# Mutating a nanobody against a Desertihabitans DUF1871 protein

The surface this nanobody covered was a patch of helices and loops on a DUF1871 family protein from Desertihabitans, with hydrophobic, glycine and charged residues side by side. All structures and binding outcomes here were computed, and none was measured.

Target sequence: MVRISATPPGRGPAQQIVRAGLQRWDPIGSIRAGGPADEYDDLVEPVLETAASGAGAETLGSALRQVLRSDYGLSRPEGECVDVARDVLEGLHAGRHLPPPGTTEPAPEDSGTGFVRG

Starting nanobody: QVQLQESGGGLVQAGGSLRLSCAASGITFKNAFRAWYRQTPGKQRERIAIIAANGNIRYVDSVKGRFTISRDDAKNTMYLQMNSLIPEDTAVYYCNLVNGQAPPNEVFWGRGTQVTVSS

The two are predicted to dock like this:
Amino acid sequence: MVRISATPPGRGPAQQIVRAGLQRWDPIGSIRAGGPADEYDDLVEPVLETAASGAGAETLGSALRQVLRSDYGLSRPEGECVDVARDVLEGLHAGRHLPPPGTTEPAPEDSGTGFVRG
Amino acid sequence: QVQLQESGGGLVQAGGSLRLSCAASGITFKNAFRAWYRQTPGKQRERIAIIAANGNIRYVDSVKGRFTISRDDAKNTMYLQMNSLIPEDTAVYYCNLVNGQAPPNEVFWGRGTQVTVSS
């Protein structure tokens, strides 16, 4: 399960990329119907942590699909969830927040400087 | 025609309690996402409590332990029991229902009910 406590996400560029991707997706439809922009903020850190552990689009997409089912009781096609995951991962790679594709080693947790340990 | 009607709002002294109701017509709550939101002037609506279609319940930290969301599927109604009210709880409270059985999702809002908590 991807969802954890209602901790506000960090303000870093990686968190912003994930947040924007979830907002664009808006799987509940709440944002486009007048709901708050922070509707999915509880998912930002879990999604980023999953991406940082080396998950690919299929794995992250399946996690998104599961969270929708468990937290909201909503069914979305797996391909849609995978496409959202791919878009988020591409943004994170473009911003250099993840190792290059094809690397099996996950990004270091909480390194602070990115390359100090590596 | 789907309608959501909130009731139970009003003026209450700090420390008091209110119970809000949201009755739905034209759509069945069962297997729907349901939530309470609130809005103070000049701010976005804040989602404060959820009952997911599978029955899972979640609250934001500011209301945990004080508010209880519940439902009565036979009456097609959901509730928000609000205890230990504080002035910061003053807001218009909206019920929200999302039917996501088949895309695209249908999202419905009530007209809102005012809750005012005086010190």
């Amino acid at each position: 399960m991807v969802r954890i406590s209602a901790t506000p996400p960090g303000r870093g560029p990686a968190q912003q990329i994930v947040r924007a991707g979830l907002q664009r997706w808006d799987p509940i439809g709440s944002i486009r119907a007048g709901g708050p922009a922070d509707e999915y903020d509880d998912l930002v850190e879990p999604v980023l942590e999953t991406a940082a552990s080396g998950a690919g689009a299929e794995t992250l997409g399946s996690a998104l699909r599961q969270v929708l089912r468990s937290d909201y009781g909503l069914s979305r096609p797996e391909g849609e969830c995978v496409d959202v995951a791919r878009d988020v991962l591409e943004g994170l790679h473009a911003g250099r927040h993840l190792p290059p594709p094809g690397t099996t080693e996950p990004a270091p947790e909480d390194s602070g400087t990115g390359f100090v340990r590596g | 025609q789907v309608q959501l009607q909130e009731s139970g709002g009003g003026l209450v002294q700090a420390g008091g309690s209110l119970r809000l109701s949201c009755a739905a017509s034209g759509i069945t709550f069962k297997n729907a996402f349901r939530a309470w939101y609130r809005q103070t002037p000049g701010k976005q609506r804040e989602r404060i409590a959820i009952i997911a279609a599978n029955g899972n319940i979640r609250y934001v930290d500011s209301v945990k332990g004080r508010f209880t969301i519940s439902r009565d599927d036979a009456k097609n109604t959901m509730y928000l029991q609000m205890n230990s009210l504080i002035p910061e709880d003053t807001a218009v409270y909206y019920c929200n229902l999302v039917n996501g059985q088949a895309p695209p999702n249908e999202v419905f809002w009530g007209r809102g009910t005012q809750v005012t908590v005086s010190s």

Numbering runs sequentially along each chain, without an antibody scheme. Every mutation was in the binder, and each mutant was built on and compared with the working design, meaning the best so far.

## Ala53 to Leu, Gly100 to Ala, Asn105 to Pro

Ala53 in CDR2 rested on the target's Gly73. In CDR3, Gly100 grazed target Leu74 and Ser75, while Asn105 hydrogen-bonded to target Arg76 and the Pro27 and Ile28 backbone. The change seemed to hurt predicted binding. No reliable pose emerged, so contacts could not explain the loss.

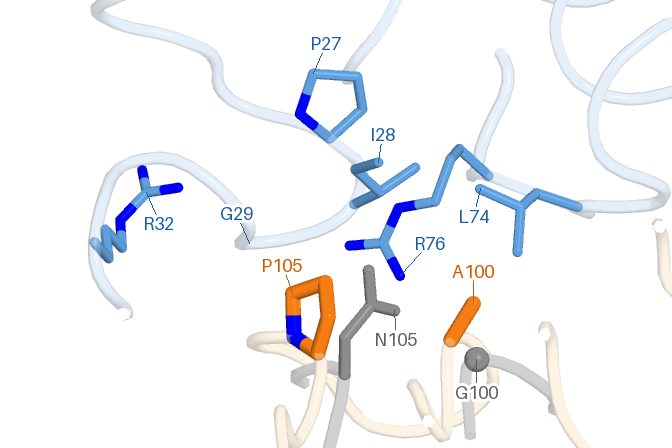
Asn105 to Pro and Gly100 to Ala near target Pro27, Ile28, Leu74 and Arg76, with old side chains gray, new ones orange and target residues blue. Throughout, dashed lines are the polar contacts of just the one model drawn; the description keeps to bonds found in a majority of the models.

## Asn56 to Ser

Asn56 in CDR2 hydrogen-bonded to the target's Ser70 backbone. The mutation was expected to leave affinity about intact. Serine only brushed target Asp71, suggesting the original bond contributed little. The working design kept Asn56.

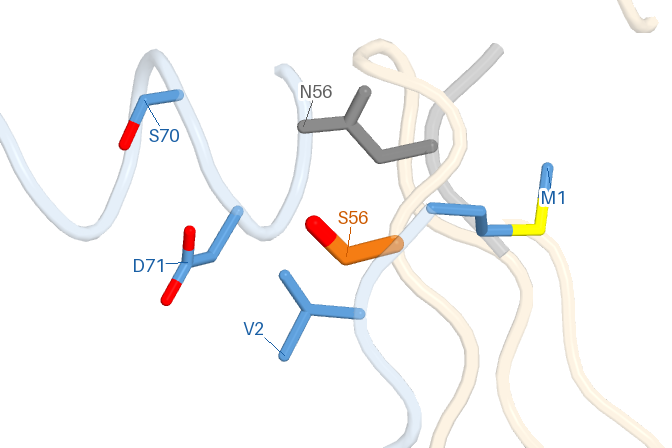
Asn56 to Ser near target Ser70 and Asp71.

## Ala53 to Tyr, Asn105 to Asp

Ala53 lay against target Gly73, and Asn105 bonded to target Pro27, Ile28 and Arg76. With this pair, predicted binding came out weaker. Aspartate cannot donate hydrogen bonds as asparagine does, but without a trustworthy pose, the cause remained open.

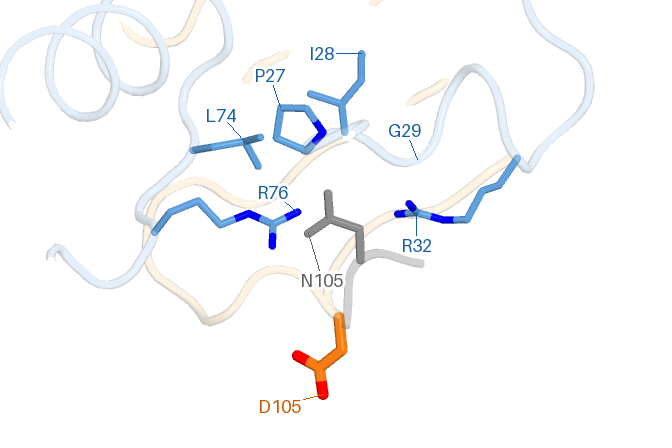
Asn105 to Asp near target Pro27, Ile28 and Arg76.

## Ala52 to Tyr, Ala102 to Pro

Ala52 in CDR2 touched the target's Tyr72, while Ala102 in CDR3 had no steady partner. The change seemed to help predicted binding, and both mutations were kept.

In a shifted pose, Tyr52 packed against target Ile28, Glu39 and Tyr72 and hydrogen-bonded to Glu39. Binder Phe33 also reached target Leu74. Pro102 merely skimmed target Arg76, making the tyrosine, with its broad ring and polar tip, the likelier contributor, though neither was tested alone.

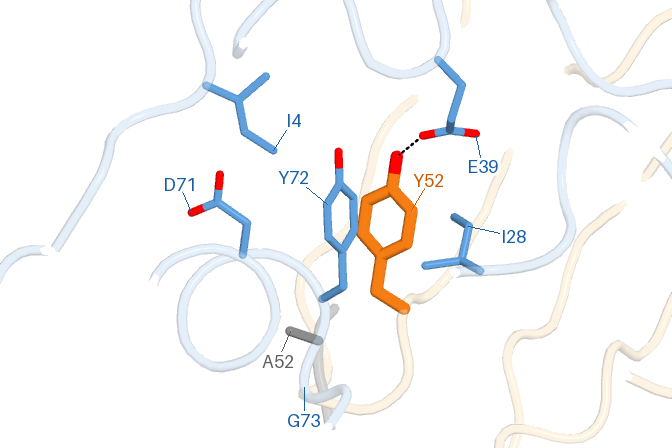
Ala52 to Tyr among target Ile28, Glu39 and Tyr72.

## Val98 to Ile

Val98 in CDR3 made only glancing contact with target Ile28 and Gly29. The mutation was expected to raise affinity greatly, and it joined the working design. Isoleucine packed against target Ser30, which lost its hydrogen bond to binder Arg47. The extra carbon probably filled space that valine had left open.

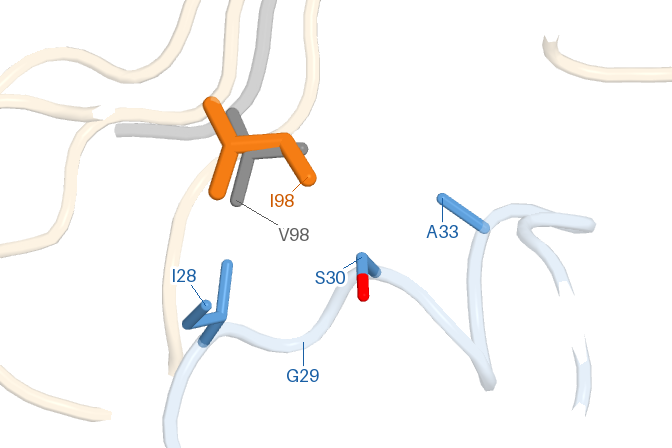
Val98 to Ile beside target Ile28, Gly29 and Ser30.

## Asn31 to Ile, Tyr52 to Arg

Asn31 in CDR1 had no lasting contact, whereas Tyr52 spanned target Ile28, Glu39 and Tyr72. With these mutations, predicted binding came out far weaker.

Ile31 found no partner either. Arg52 formed a salt bridge to target Asp42 but missed Ile28, and the binder shifted, moving Ala53's backbone bond from target Tyr72 to Asp71. Charge pairing apparently could not replace the ring's fit.

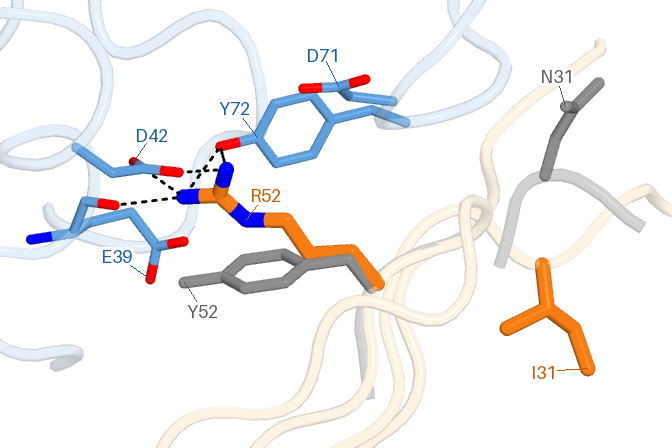
Tyr52 to Arg and Asn31 to Ile with target Glu39, Asp42 and Tyr72, the old binder overlaid on the new pose.

## Tyr52 to Asn

Tyr52 packed between target Ile28 and Tyr72 and bonded to Glu39. The change seemed to hurt predicted binding badly. Asparagine settled against target Asp71 and Tyr72, and binder Phe33 lost target Ile28 and Leu74 as the pose moved. This lone mutation suggested that tyrosine both supplied contacts and held its neighbors in position.

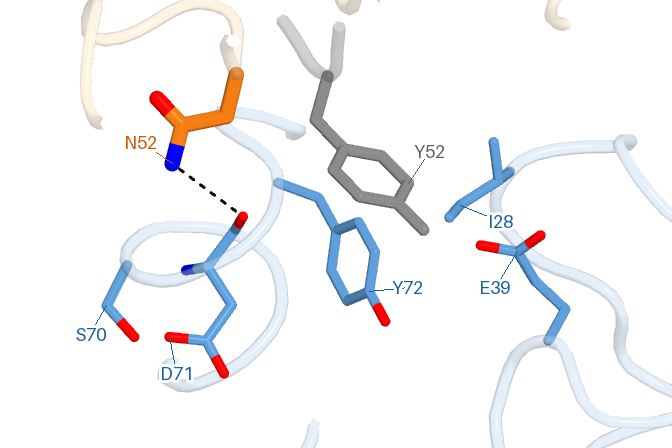
Tyr52 to Asn near target Ile28, Glu39, Asp71 and Tyr72.

## Tyr52 to Phe, Ala53 to Asp, Asn105 to Phe

Tyr52 bonded to target Glu39, Ala53 paired backbones with target Tyr72, and Asn105 bonded to target Pro27, Ile28 and Arg76. The combination was expected to lower affinity.

Phe52 retained target Ile28 and Tyr72 but lost Glu39, and Asp53 lost the backbone pairing. Phe105 traded hydrogen bonds for packing on target Pro27 through Gly29 and Arg32. The added packing apparently fell short of covering these losses.

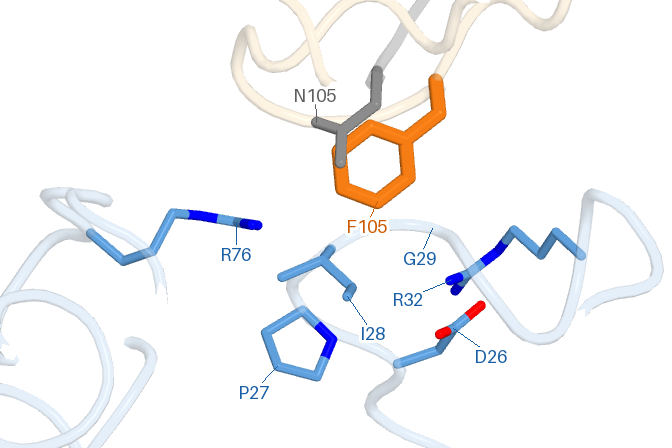
Asn105 to Phe near target Pro27, Ile28, Gly29 and Arg32.

## Phe33 to Tyr, Tyr52 to Phe

Phe33 in CDR1 sat on target Ile28, Tyr72 and Leu74, while Tyr52 offered its hydroxyl to target Glu39. With this pair, predicted binding came out much weaker.

The pose shifted, leaving Tyr33 on target Tyr72 alone and Phe52 against target Ile4 and Asp71. Moving the hydroxyl plausibly put a polar group on a greasy patch while removing one from a good acceptor.

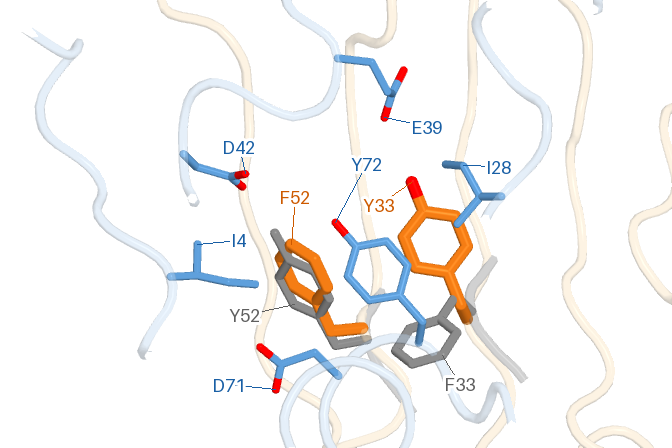
Tyr52 to Phe and Phe33 to Tyr with target Ile4, Ile28, Asp71 and Tyr72, the old binder overlaid on the new pose.

## Phe33 to Met, Asn54 to Asp

Phe33 covered target Ile28, Tyr72 and Leu74. Asn54 in CDR2 now hydrogen-bonded along the target backbone from Ser70 to Tyr72. The change seemed to hurt predicted binding severely. In a shifted pose, Met33 retained only target Tyr72, and Asp54 sat unbonded near the like-charged target Asp71. Either could have contributed.

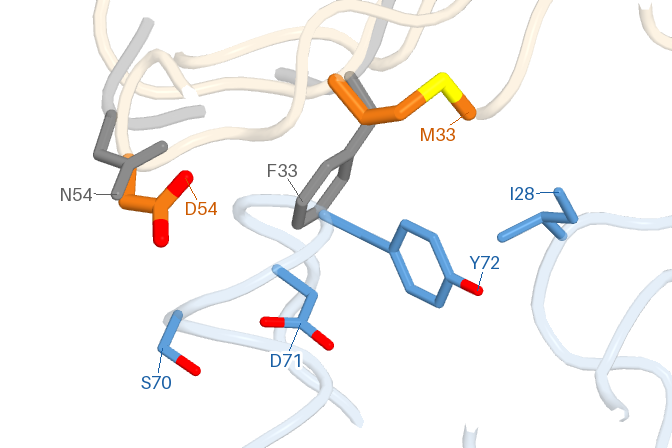
Asn54 to Asp and Phe33 to Met with target Ile28, Asp71 and Tyr72, the old binder overlaid on the new pose.

## Asn31 to Tyr, Tyr52 to Asn, Pro103 to Gln

Asn31 lacked a steady partner, Tyr52 spanned target Ile28, Glu39 and Tyr72, and Pro103 in CDR3 leaned on target Arg76. These mutations were expected to lower affinity sharply.

Gln103 bonded to target Arg76, Tyr31 made no stable contact, and Asn52 bonded to the target's Ser70 and Asp71 backbone as the binder moved. Asn52 had been very costly alone and probably accounted for the result.

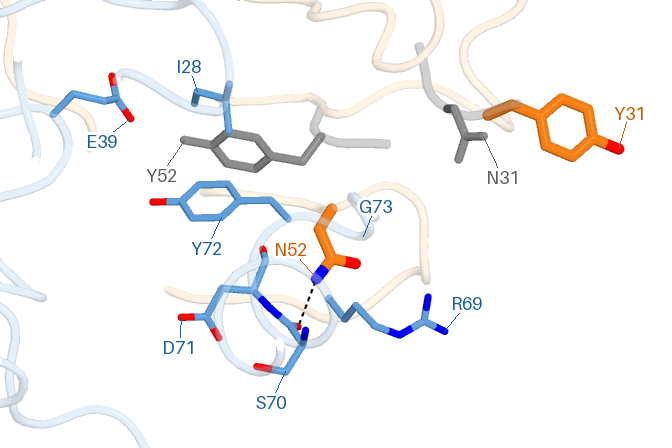
Tyr52 to Asn and Asn31 to Tyr with target Glu39, Ser70, Asp71 and Tyr72.

## Asn54 to Asp

Asn54 bonded to the backbone of target Ser70, Asp71 and Tyr72. With aspartate there, predicted binding came out far weaker. Those bonds vanished and the pose shifted. Since the side chains are nearly the same shape, the likely causes were the lost amide donor and repulsion from target Asp71.

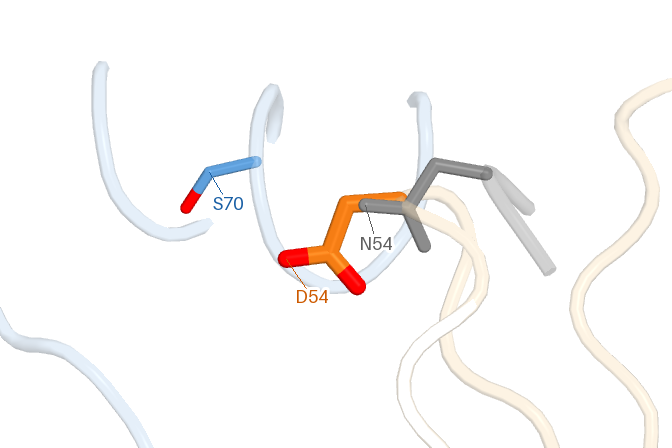
Asn54 to Asp with target Ser70, the old binder overlaid on the new pose.

## Phe33 to Leu, Tyr52 to Lys, Gln101 to Arg

Phe33 and Tyr52 shared target Ile28 and Tyr72, while Gln101 in CDR3 brushed target Leu74 and Ser75. The change seemed to hurt predicted binding considerably.

The binder shifted, with Leu33 and Arg101 scarcely reaching the target. Lys52 formed a salt bridge to target Asp42 but, like arginine before it, apparently made a poor substitute for the ring.

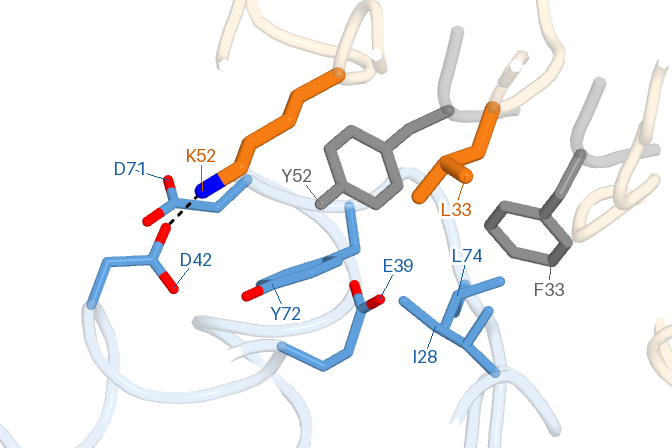
Tyr52 to Lys and Phe33 to Leu near target Ile28, Asp42 and Tyr72.

## Phe33 to Leu, Tyr52 to Val

Both original rings touched target Ile28 and Tyr72. This pair was expected to lower affinity greatly. After a shift in pose, Leu33 met target Tyr72 and Leu74, and Val52 met target Asp71 and Tyr72. Neither packed on Ile28, suggesting that hydrophobicity without sufficient reach was not enough.

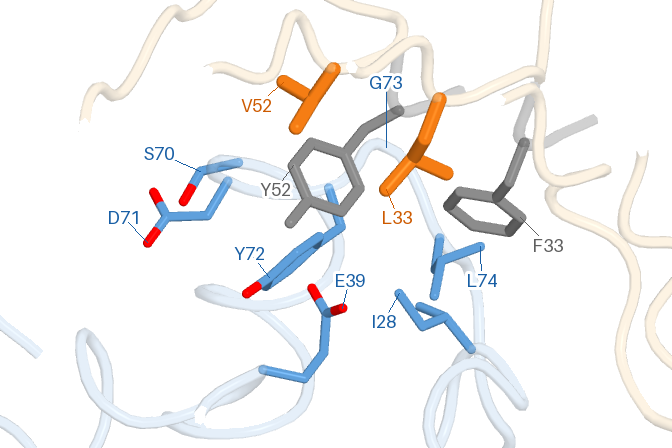
Tyr52 to Val and Phe33 to Leu near target Ile28, Asp71, Tyr72 and Leu74.

## Phe33 to Tyr, Tyr52 to Arg, Arg58 to Ser

Phe33 and Tyr52 packed around target Ile28 and Tyr72, and Arg58 in CDR2 formed a salt bridge with target Asp42. With these mutations, predicted binding came out far weaker.

The binder docked differently, with Tyr33 on target Tyr72, Arg52 on target Asp71 and Ser58 without a steady partner. Losing several anchors together probably unseated it.

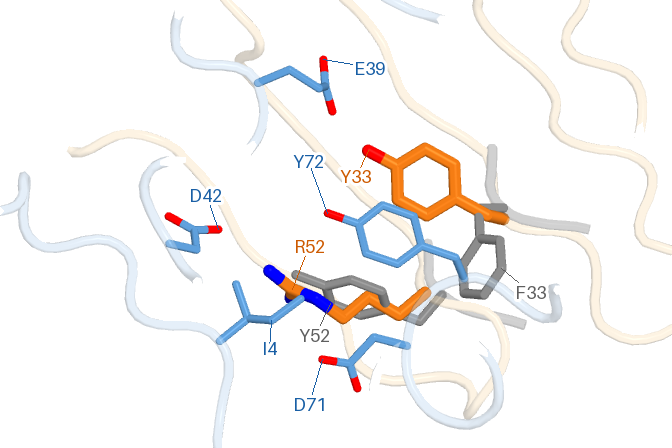
Tyr52 to Arg and Phe33 to Tyr with target Asp71 and Tyr72, the old binder overlaid on the new pose.

## Asn54 to Ile

Asn54 followed the target backbone from Ser70 to Tyr72. The change seemed to hurt predicted binding, though less than aspartate had. Ile54 packed on target Asp71 without hydrogen bonding, and binder Ala53 lost target Tyr72 and Gly73. That fitted a need for the amide, with an additional penalty for negative charge.

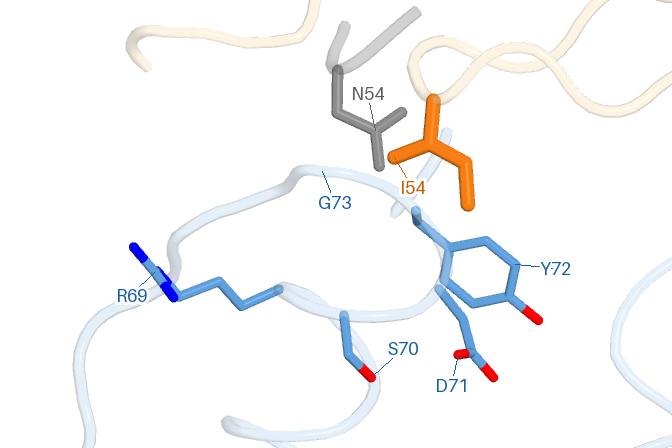
Asn54 to Ile beside target Ser70, Asp71 and Tyr72.

## Ala53 to Ile, Asn56 to His

Ala53 paired backbones with target Tyr72 and touched Gly73, while Asn56 now bonded to the target's Asp71 backbone. The pair was expected to raise affinity, and both were carried forward.

Ile53 kept alanine's contacts and extended to target Leu74. His56 kept the backbone bond and added packing on target Met1 and Asp71. Either may have helped by covering more surface while preserving existing bonds.

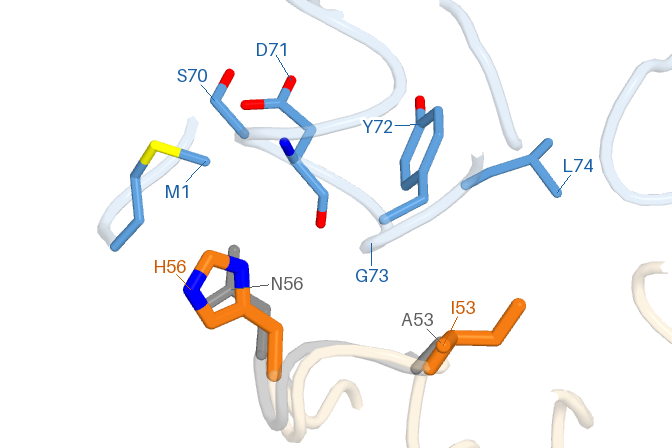
Ala53 to Ile and Asn56 to His near target Met1, Asp71, Tyr72 and Leu74.

## Ile53 to Leu, Pro103 to Leu, Asn105 to Ser

Ile53 lay on target Gly73 and Leu74, Pro103 touched target Arg76, and Asn105 bonded to target Pro27, Ile28 and Arg76. With these mutations, predicted binding came out about equal, and the working design stayed unchanged.

Both leucines reproduced the earlier contacts, while Ser105 bonded through its backbone to target Arg32 instead. Asparagine therefore appeared replaceable in this setting.

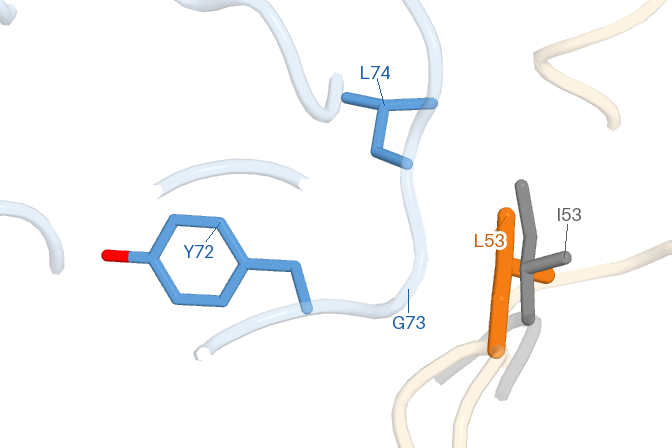
Ile53 to Leu beside target Tyr72, Gly73 and Leu74.

## Gly100 to Ser, Gln101 to Leu, Val107 to Ile

These CDR3 residues only skimmed the target: Gly100 at Leu74 and Arg76, Gln101 at Arg76, and Val107 at Ala33. The change seemed to help predicted binding, and all three mutations were kept.

Ile107 packed on target Arg32 and Ala33, and binder Ile98 gained target Gly29. Ser100 stayed marginal and Leu101 had no steady contact, so Ile107 was the most plausible contributor, although it was never isolated.

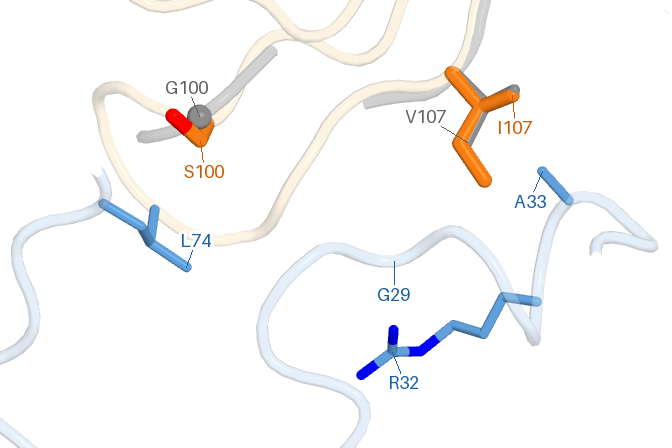
Val107 to Ile and Gly100 to Ser near target Gly29, Arg32, Ala33 and Leu74.

## What the predictions favored for this target

That mutant was the best overall, with a confidently modelled interface and much stronger predicted binding than the starting nanobody. It carried Tyr52, Ile53, His56, Ile98, Ser100, Leu101, Pro102 and Ile107.

Final nanobody: QVQLQESGGGLVQAGGSLRLSCAASGITFKNAFRAWYRQTPGKQRERIAIIYINGHIRYVDSVKGRFTISRDDAKNTMYLQMNSLIPEDTAVYYCNLINSLPPPNEIFWGRGTQVTVSS

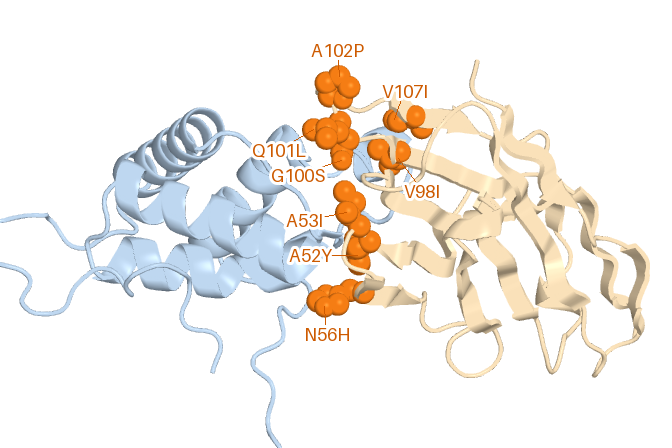
The final complex, with the target pale blue, the binder pale orange and side chains that differ from the start as orange spheres.

The predictions favored aromatic rings over the target's Ile28 and Tyr72. Binder Tyr52 supplied a ring plus a hydroxyl for target Glu39, and Phe33 extended the packing to target Leu74, though position 33 was never changed alone.

Along target Ser70 to Gly73, they favored preserving backbone hydrogen bonds, with Asn at binder position 54, Ile or Leu at 53 and His at 56. Against target Gly29 to Ala33, Ile was preferred to Val at binder position 98 and probably at 107. Binder Arg47 and Arg58 complemented the target's acidic Glu39 and Asp42, although their individual value went untested.

The changes to avoid were smaller or positively charged residues at binder position 52 and loss of the amide at 54, especially for an acid beside target Asp71. New salt bridges did not rescue predicted binding when the aromatic packing was lost.